A methionine in a loop of this plant E2 ubiquitin-conjugating enzyme marks the site, along with a proline from a second loop and a neighbouring helix. The binder set against it was a two-helix miniprotein of 69 residues.

Target sequence: MTSSSATTRKALSKIACNRLQKELVEWQVNPPTGFKHKVTDNLQRWVIEVIGAPGTLYANETYQLQVDFPEHYPMEAPQVIFLHPAPLHPHIYSNGHICLDILYDSWSPAMTVSSVCISILSMLSSSPAKQRPEDNDRYVKNCRNGRSPKETRWWFHDDKV

Starting binder: SDEEDEELLRQAERGMRLAEAGKRRAIRRYRRQPKSGRIERRFERFMRDDDEAYEELEELRRELLRRLQ

A model of the two together, with the target as the first chain:
Amino acid sequence: MTSSSATTRKALSKIACNRLQKELVEWQVNPPTGFKHKVTDNLQRWVIEVIGAPGTLYANETYQLQVDFPEHYPMEAPQVIFLHPAPLHPHIYSNGHICLDILYDSWSPAMTVSSVCISILSMLSSSPAKQRPEDNDRYVKNCRNGRSPKETRWWFHDDKV
Amino acid sequence: SDEEDEELLRQAERGMRLAEAGKRRAIRRYRRQPKSGRIERRFERFMRDDDEAYEELEELRRELLRRLQ
Repeated sequence: MTSSSATTRKALSKIACNRLQKELVEWQVNPPTGFKHKVTDNLQRWVIEVIGAPGTLYANETYQLQVDFPEHYPMEAPQVIFLHPAPLHPHIYSNGHICLDILYDSWSPAMTVSSVCISILSMLSSSPAKQRPEDNDRYVKNCRNGRSPKETRWWFHDDKV
Repeated sequence: SDEEDEELLRQAERGMRLAEAGKRRAIRRYRRQPKSGRIERRFERFMRDDDEAYEELEELRRELLRRLQ
């Protein structure tokens, strides 16, 4: 089935547009601490600068998140990744993908870009170590190879070895 | 079209269920965390946003049901 998701090619629903306009105003008036929304011409893709919190392993470091909105946002989660270079963290892959449940199975329409960003910064701030996930090379290789869904599924199911 | 509205209705109803489940998860997580000002502000913000999202989806659902009659 496909592909999901070349999200920047699907038009946003009216509801997604209304919600994003509301969120954009909130970011202009009251941005969450530690984040800067970088102005772009593409309203379906936000780039957000993330500043590592003082007193953490990421203090004085700055990273960028890219947020791509699906047609039916906020009923579907946005795609959120770190742009290169991604921070070293046990739940952040070297290709920028983020293993955080609210981006996937635990998404709620209650969540906003701001609340997602705060959760990501909380995840960074709580890390005891700068390291990649144990399956980083396998995961990233599967993403590059575009393997069939069946082969990709077998790989993930068997990685407990 | 009616097909688009029916899909959007399904998405709205799914979103309402996700908001309810998210609220339950947030409450359980909050009860188990050491309390700090940051944790409490984040919980309160989520609860407000959850109520707002549920209300928006509920209104969308009502409008779609009217259009589909």

All structures here were predicted, and every effect on binding was computed from them rather than measured.

In the starting model, the binder's first helix laid Q11 and R14 against the target's M75, L18 against P109 and R25 against S106. Its second helix brought F46, D50, A53, L57 and L60 onto a surface formed by the target's I15, M75 and P109 to M111. Each variant was built on the current lead, initially this design, and compared with it.

The first substitution was G15->W, at a first-helix glycine that only grazed the target's P109. Predicted binding was far weaker, and the binder could no longer be placed with confidence. The glycine probably let the helix lie close to the loop, leaving no room for an indole.

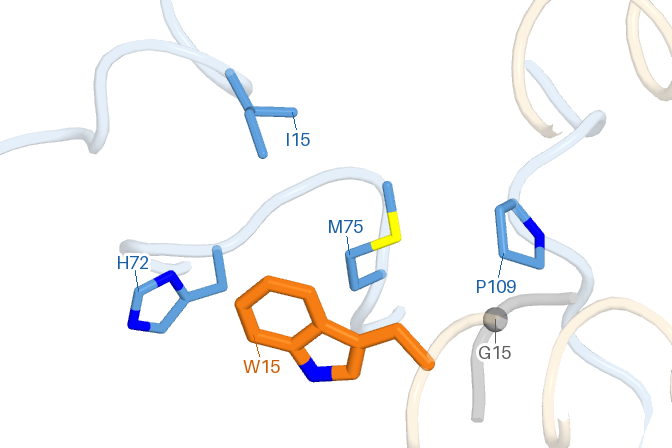
G15->W near the target's I15, H72, M75 and P109, with the old side chain gray, the new one orange and target residues blue. Here and below, any dashes link polar atoms that lie close in one sampled model; the text follows the consensus of the predictions, so the two can differ.

One turn earlier, A12->M lengthened an alanine in faint contact with the target's M75. Computed binding went down sharply. No reliable complex emerged, which suggests that space was tight here too.

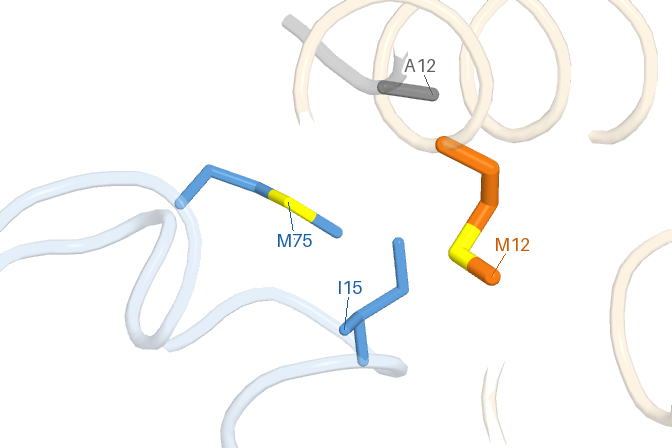
A12->M beside the target's I15 and M75.

F46->L altered a second-helix phenylalanine that rested on the target's A110 and M111. The predicted effect was strongly negative, and the binding mode became uncertain. Leucine is also hydrophobic, but it may have lacked the reach and flat face needed to cover this loop.

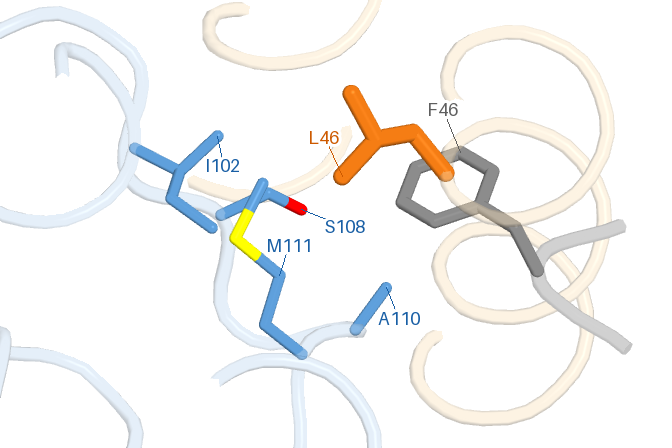
F46->L with the target's I102, S108, A110 and M111.

R29->Y replaced a first-helix arginine that had no consistent partner on the target. Predicted binding was weaker, with no dependable placement. The starting contacts did not explain this, although the target's D101 was nearby and may have favored a positive charge.

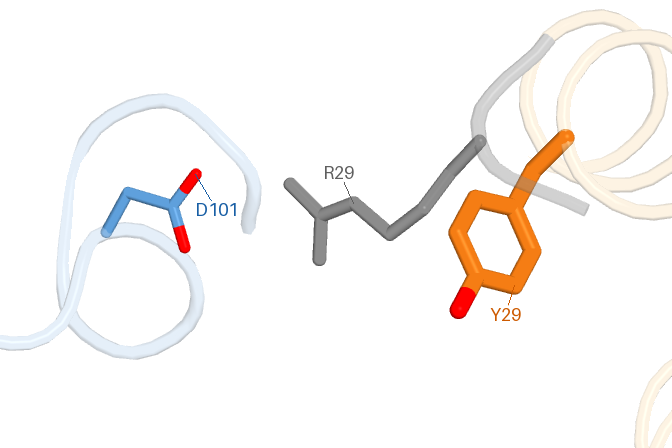
R29->Y near the target's D101.

On the second helix, E52->L removed a glutamate that formed a salt bridge with the target's K22. Computed binding was essentially unchanged. The leucine found no lasting contact, so the bridge had apparently contributed little, as is common for ion pairs exposed to water.

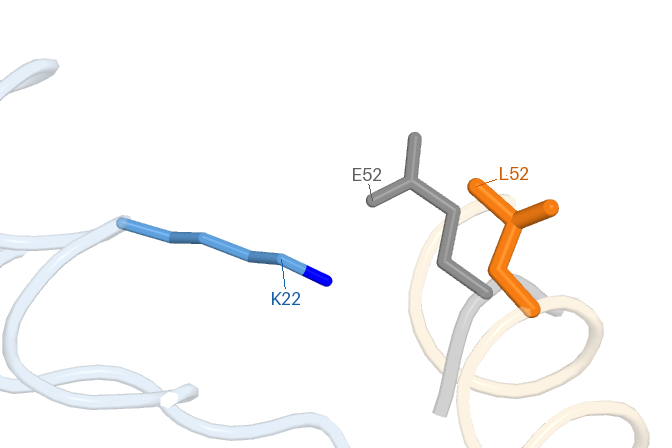
E52->L opposite the target's K22.

A turn further along, E56->Q neutralized a glutamate at the fringe of the target's R19 and K22. The substitution was expected to reduce affinity, and the model lost its well-defined arrangement. Since glutamine is nearly the same size, the likely cause was lost attraction to those two basic residues.

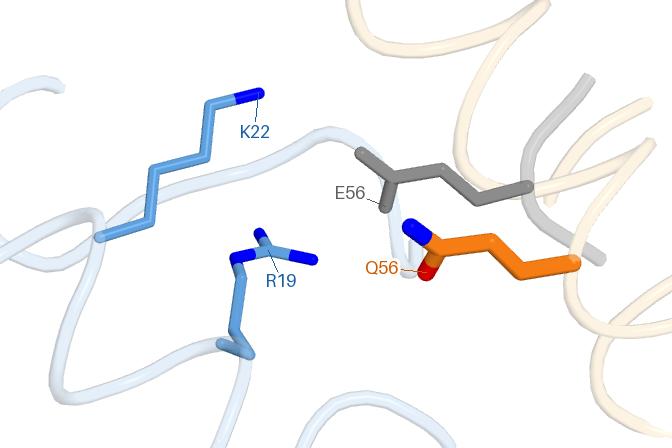
E56->Q facing the target's R19 and K22.

D49->T changed a second-helix aspartate that brushed the target's A110 and T112. Computed binding went down, and the docking became unreliable. Threonine branches right next to the backbone, which may have suited neither the helix nor the close approach to this loop.

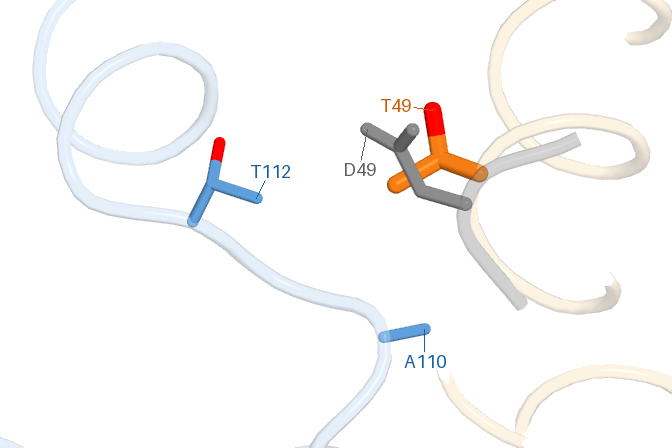
D49->T beside the target's A110 and T112.

R14->M exchanged the first-helix arginine that hydrogen-bonded to the backbone of the target's M75. The predicted effect was negative, and no clear binding mode remained. Methionine retains much of arginine's length, but it lacks the broad, flat, hydrogen-bonding end that may have held this position against the loop.

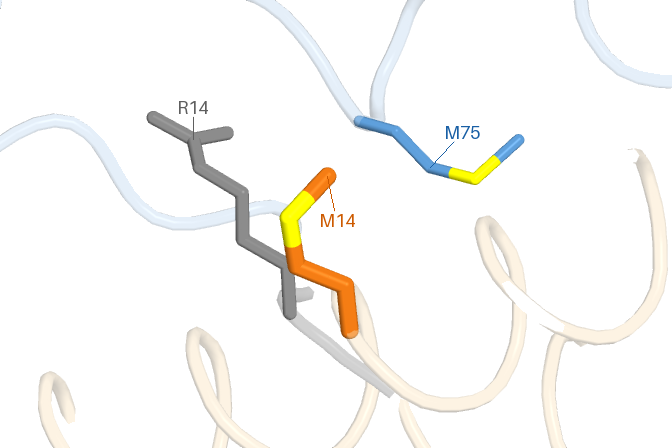
R14->M next to the target's M75.

L18->E put a charge in place of the first-helix leucine lying against the target's P109. Predicted binding was much weaker. The complex could not be modelled convincingly, presumably because a carboxylate pressed against a proline ring gives up water and gets nothing in return.

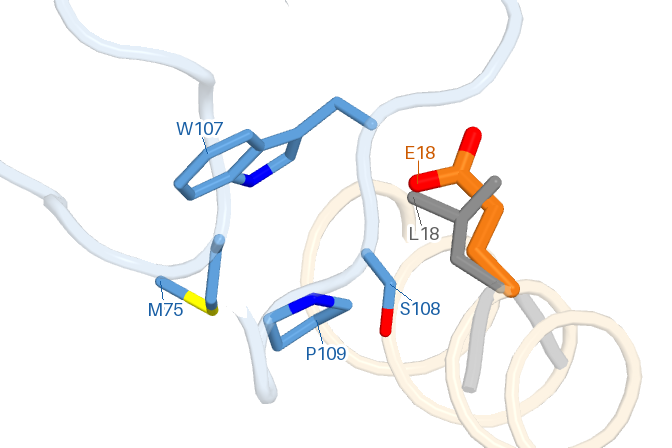
L18->E with the target's M75, W107, S108 and P109.

L8->E + D49->N changed both helices at once. The leucine had loosely touched the target's I15, H72 and M75, and the aspartate had skimmed A110 and T112. Computed binding went up markedly, and this variant became the current lead. E8 now lay against the target's K14, and N49 against A110. Elsewhere, the binder's R14 gained a salt bridge to E76, L18 reached M75, and R25 added a hydrogen bond to the W107 backbone, while L57 drew away from M75 and P109. The binder seemed to have settled differently, perhaps helped by an acid near the lysine and a neutral amide near the loop, but this variant could not apportion the credit.

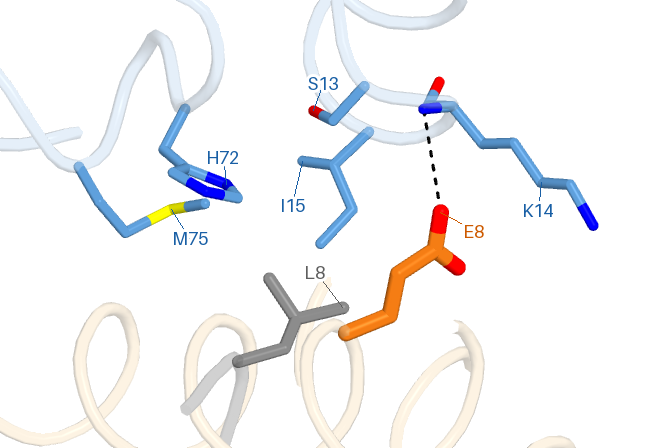
L8->E with the target's S13, K14, I15, H72 and M75.

E7->L + R14->I made two first-helix positions hydrophobic. The glutamate had leaned on the target's H72, while the arginine covered M75 and paired with E76. The predicted effect was large and negative. L7 still met H72, but I14 had no stable partner, and the binder's F46 and N49 lost their contacts with M111 and A110, respectively. A short, branched residue failing to reach the loop would account for this, though a contribution from L7 could not be excluded.

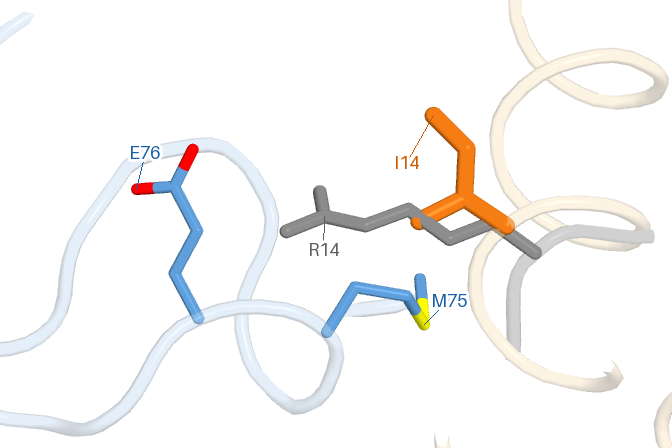
R14->I near the target's M75 and E76.

L57->F enlarged a second-helix leucine that by now made only glancing contact with the target's I15 and M75. Predicted binding was stronger, and the substitution was carried into the current lead. The ring reached both M75 and P109, and the binder's E8 gained contact with I15. Phenylalanine apparently filled a nonpolar gap that leucine had left open.

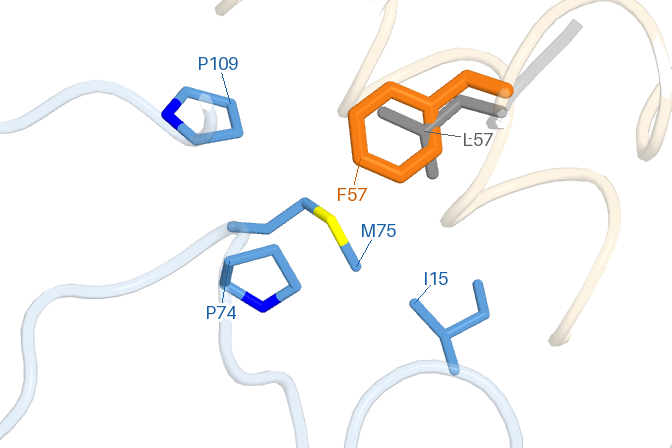
L57->F among the target's I15, P74, M75 and P109.

R14->W swapped the arginine, which lay across the target's M75 and E76 and formed a salt bridge with the latter, for an indole. Computed binding stayed about level, so the arginine was retained. Tryptophan covered H72, M75 and E76, while the binder's Q11 lost touch with H72. Broader packing seemed to offset the missing bridge, suggesting that a large, flat-ended side chain could serve here even without a charge.

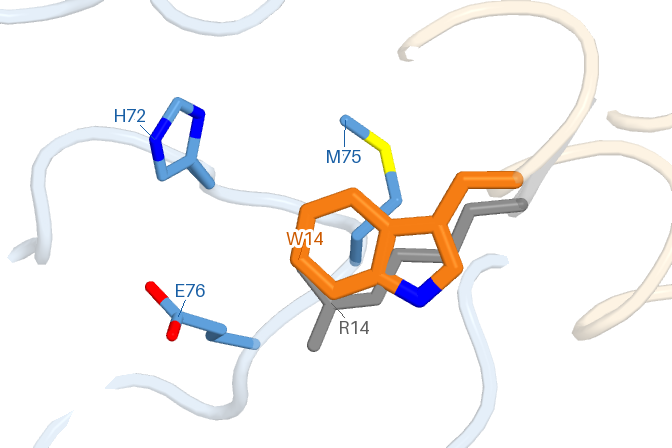
R14->W against the target's H72, M75 and E76.

A53->L extended a second-helix alanine that just reached the target's P109 and A110. The predicted effect was neutral, and the current lead stood. Leucine made fuller contact with both residues, but the binder's F57 lost P109 while gaining I15, and E8 lost the target's K14. The extra bulk appeared to trade one contact for another.

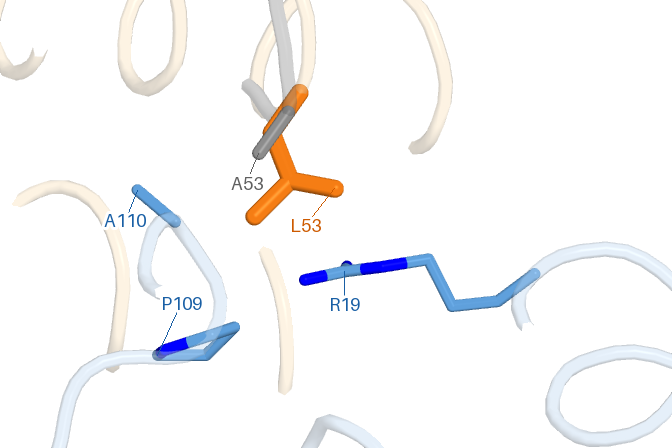
A53->L with the target's R19, P109 and A110.

E8->L restored the original leucine in place of the glutamate that sat against the target's K14 and I15. Computed binding went down steeply. Leucine touched the same two residues, so the contacts alone did not explain the loss. Attraction between the acid and the lysine was a plausible reason, even without a defined salt bridge. This reversal showed that E8 mattered in its own right, while leaving the value of N49 unresolved.

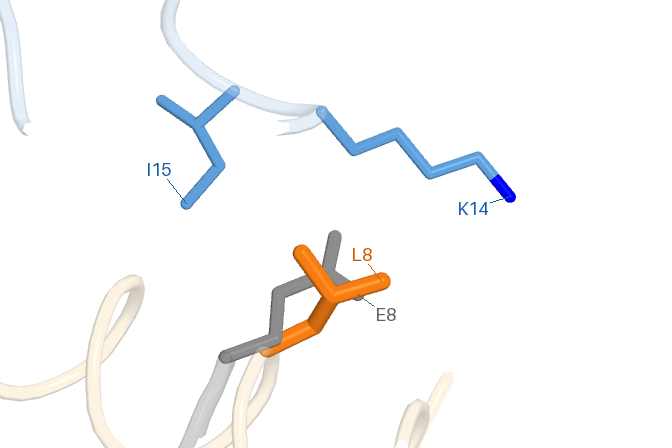
E8->L beside the target's K14 and I15.

G22->S added a small polar side chain where a first-helix glycine passed close to the target's S108. The change was expected to reduce affinity greatly. Serine did contact S108 and hydrogen-bond to it, but the binder's R25 lost both its packing and its backbone hydrogen bond at S106, and E8 lost I15. Even this small addition may have propped the helix away from the loop, costing more than the new bond returned.

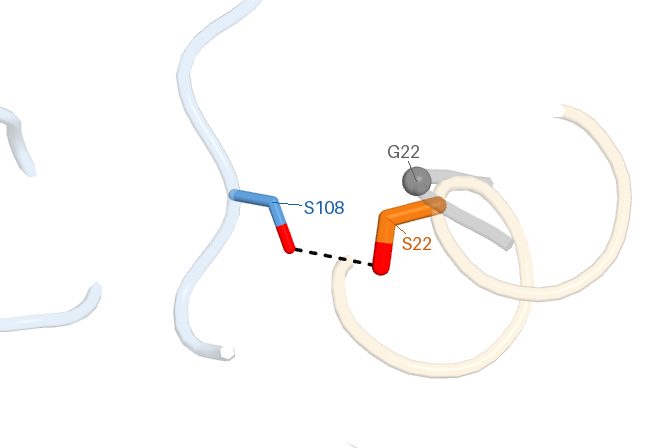
G22->S next to the target's S108.

R14->E reversed the charge of the arginine that spanned the target's M75 and E76. Predicted binding was weaker. The glutamate kept only a marginal contact with M75, and the binder's E8 slipped off the target's K14. It was probably both too short to cover the loop and repelled by E76.

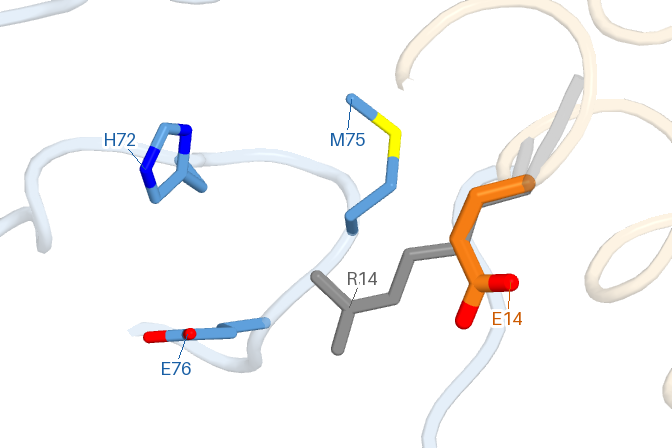
R14->E near the target's H72, M75 and E76.

E7->H + A12->W introduced two rings into the first helix, where the glutamate had lightly touched the target's H72 and the alanine I15. The predicted effect was severely negative, and no trustworthy placement was found. Crowding at position 12 would agree with the earlier methionine result, but the histidine's share could not be separated.

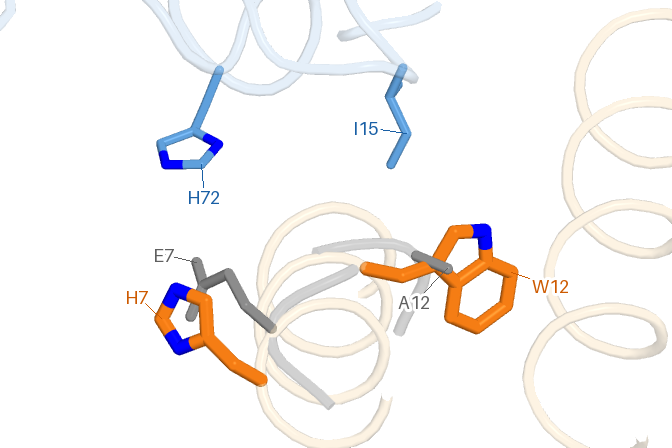
E7->H + A12->W laid onto the earlier design's pose, with the target's I15 and H72.

A19->L enlarged a first-helix alanine at the edge of the target's P109. The substitution was expected to enhance affinity, and the variant became the current lead. Leucine settled against P109 and A110, and the binder's N49 gained a hydrogen bond to the A110 backbone, although F57 gave up its contact with P109. This position evidently had room for a nonpolar side chain that extended the coverage of the loop.

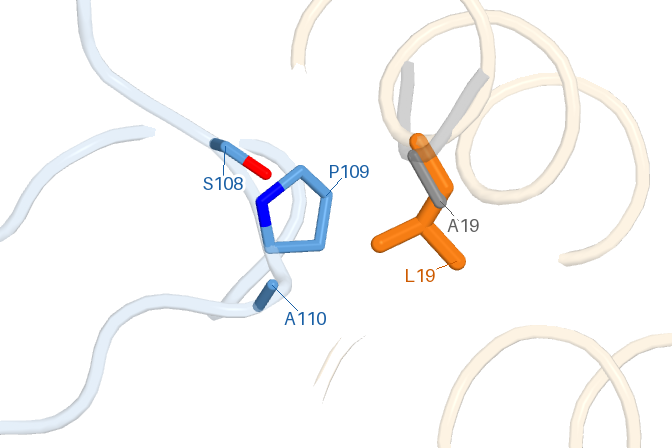
A19->L with the target's S108, P109 and A110.

That variant was the best design overall, carrying L8->E + A19->L + D49->N + L57->F. Its interface was confidently modelled, and its predicted binding was far stronger than that of the starting design.

Final binder: SDEEDEEELRQAERGMRLLEAGKRRAIRRYRRQPKSGRIERRFERFMRNDDEAYEEFEELRRELLRRLQ

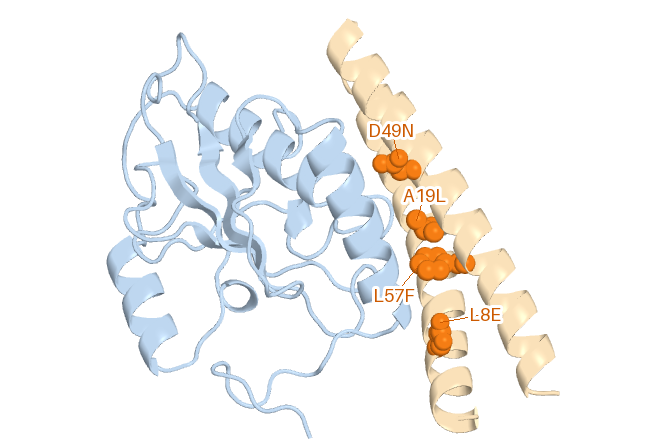
The whole final complex, with the target pale blue, the binder pale orange and the side chains that differ from the start as orange spheres.

For this target, the predictions favor nonpolar cover over M75 and the P109 to M111 loop. On the binder, that means leucines at 18 and 19 against P109, phenylalanine at 46 over S108, A110 and M111, and phenylalanine at 57 against M75, with L60 alongside on I15. Position 14 needs a large side chain with a flat end over the target's M75 and E76, where arginine and tryptophan did about equally well.

Around this core, the models favor complementary charges: acids at binder positions 8 and 56 near the target's K14 and K22, and arginine at 29 near D101. In the final model, E56 and R29 both formed salt bridges with those partners. The binder's R25 and N49 supplied hydrogen bonds to the loop backbone, although asparagine was never tested alone. The charge at 52 appeared dispensable, and extra bulk at 53 brought no gain.

The predictions argue against enlarging the binder's A12, G15 or G22, which appear to let the first helix lie close to the target. They also disfavor an acid at 14 or 18, methionine at 14, threonine at 49, and leucine at 8 or 46.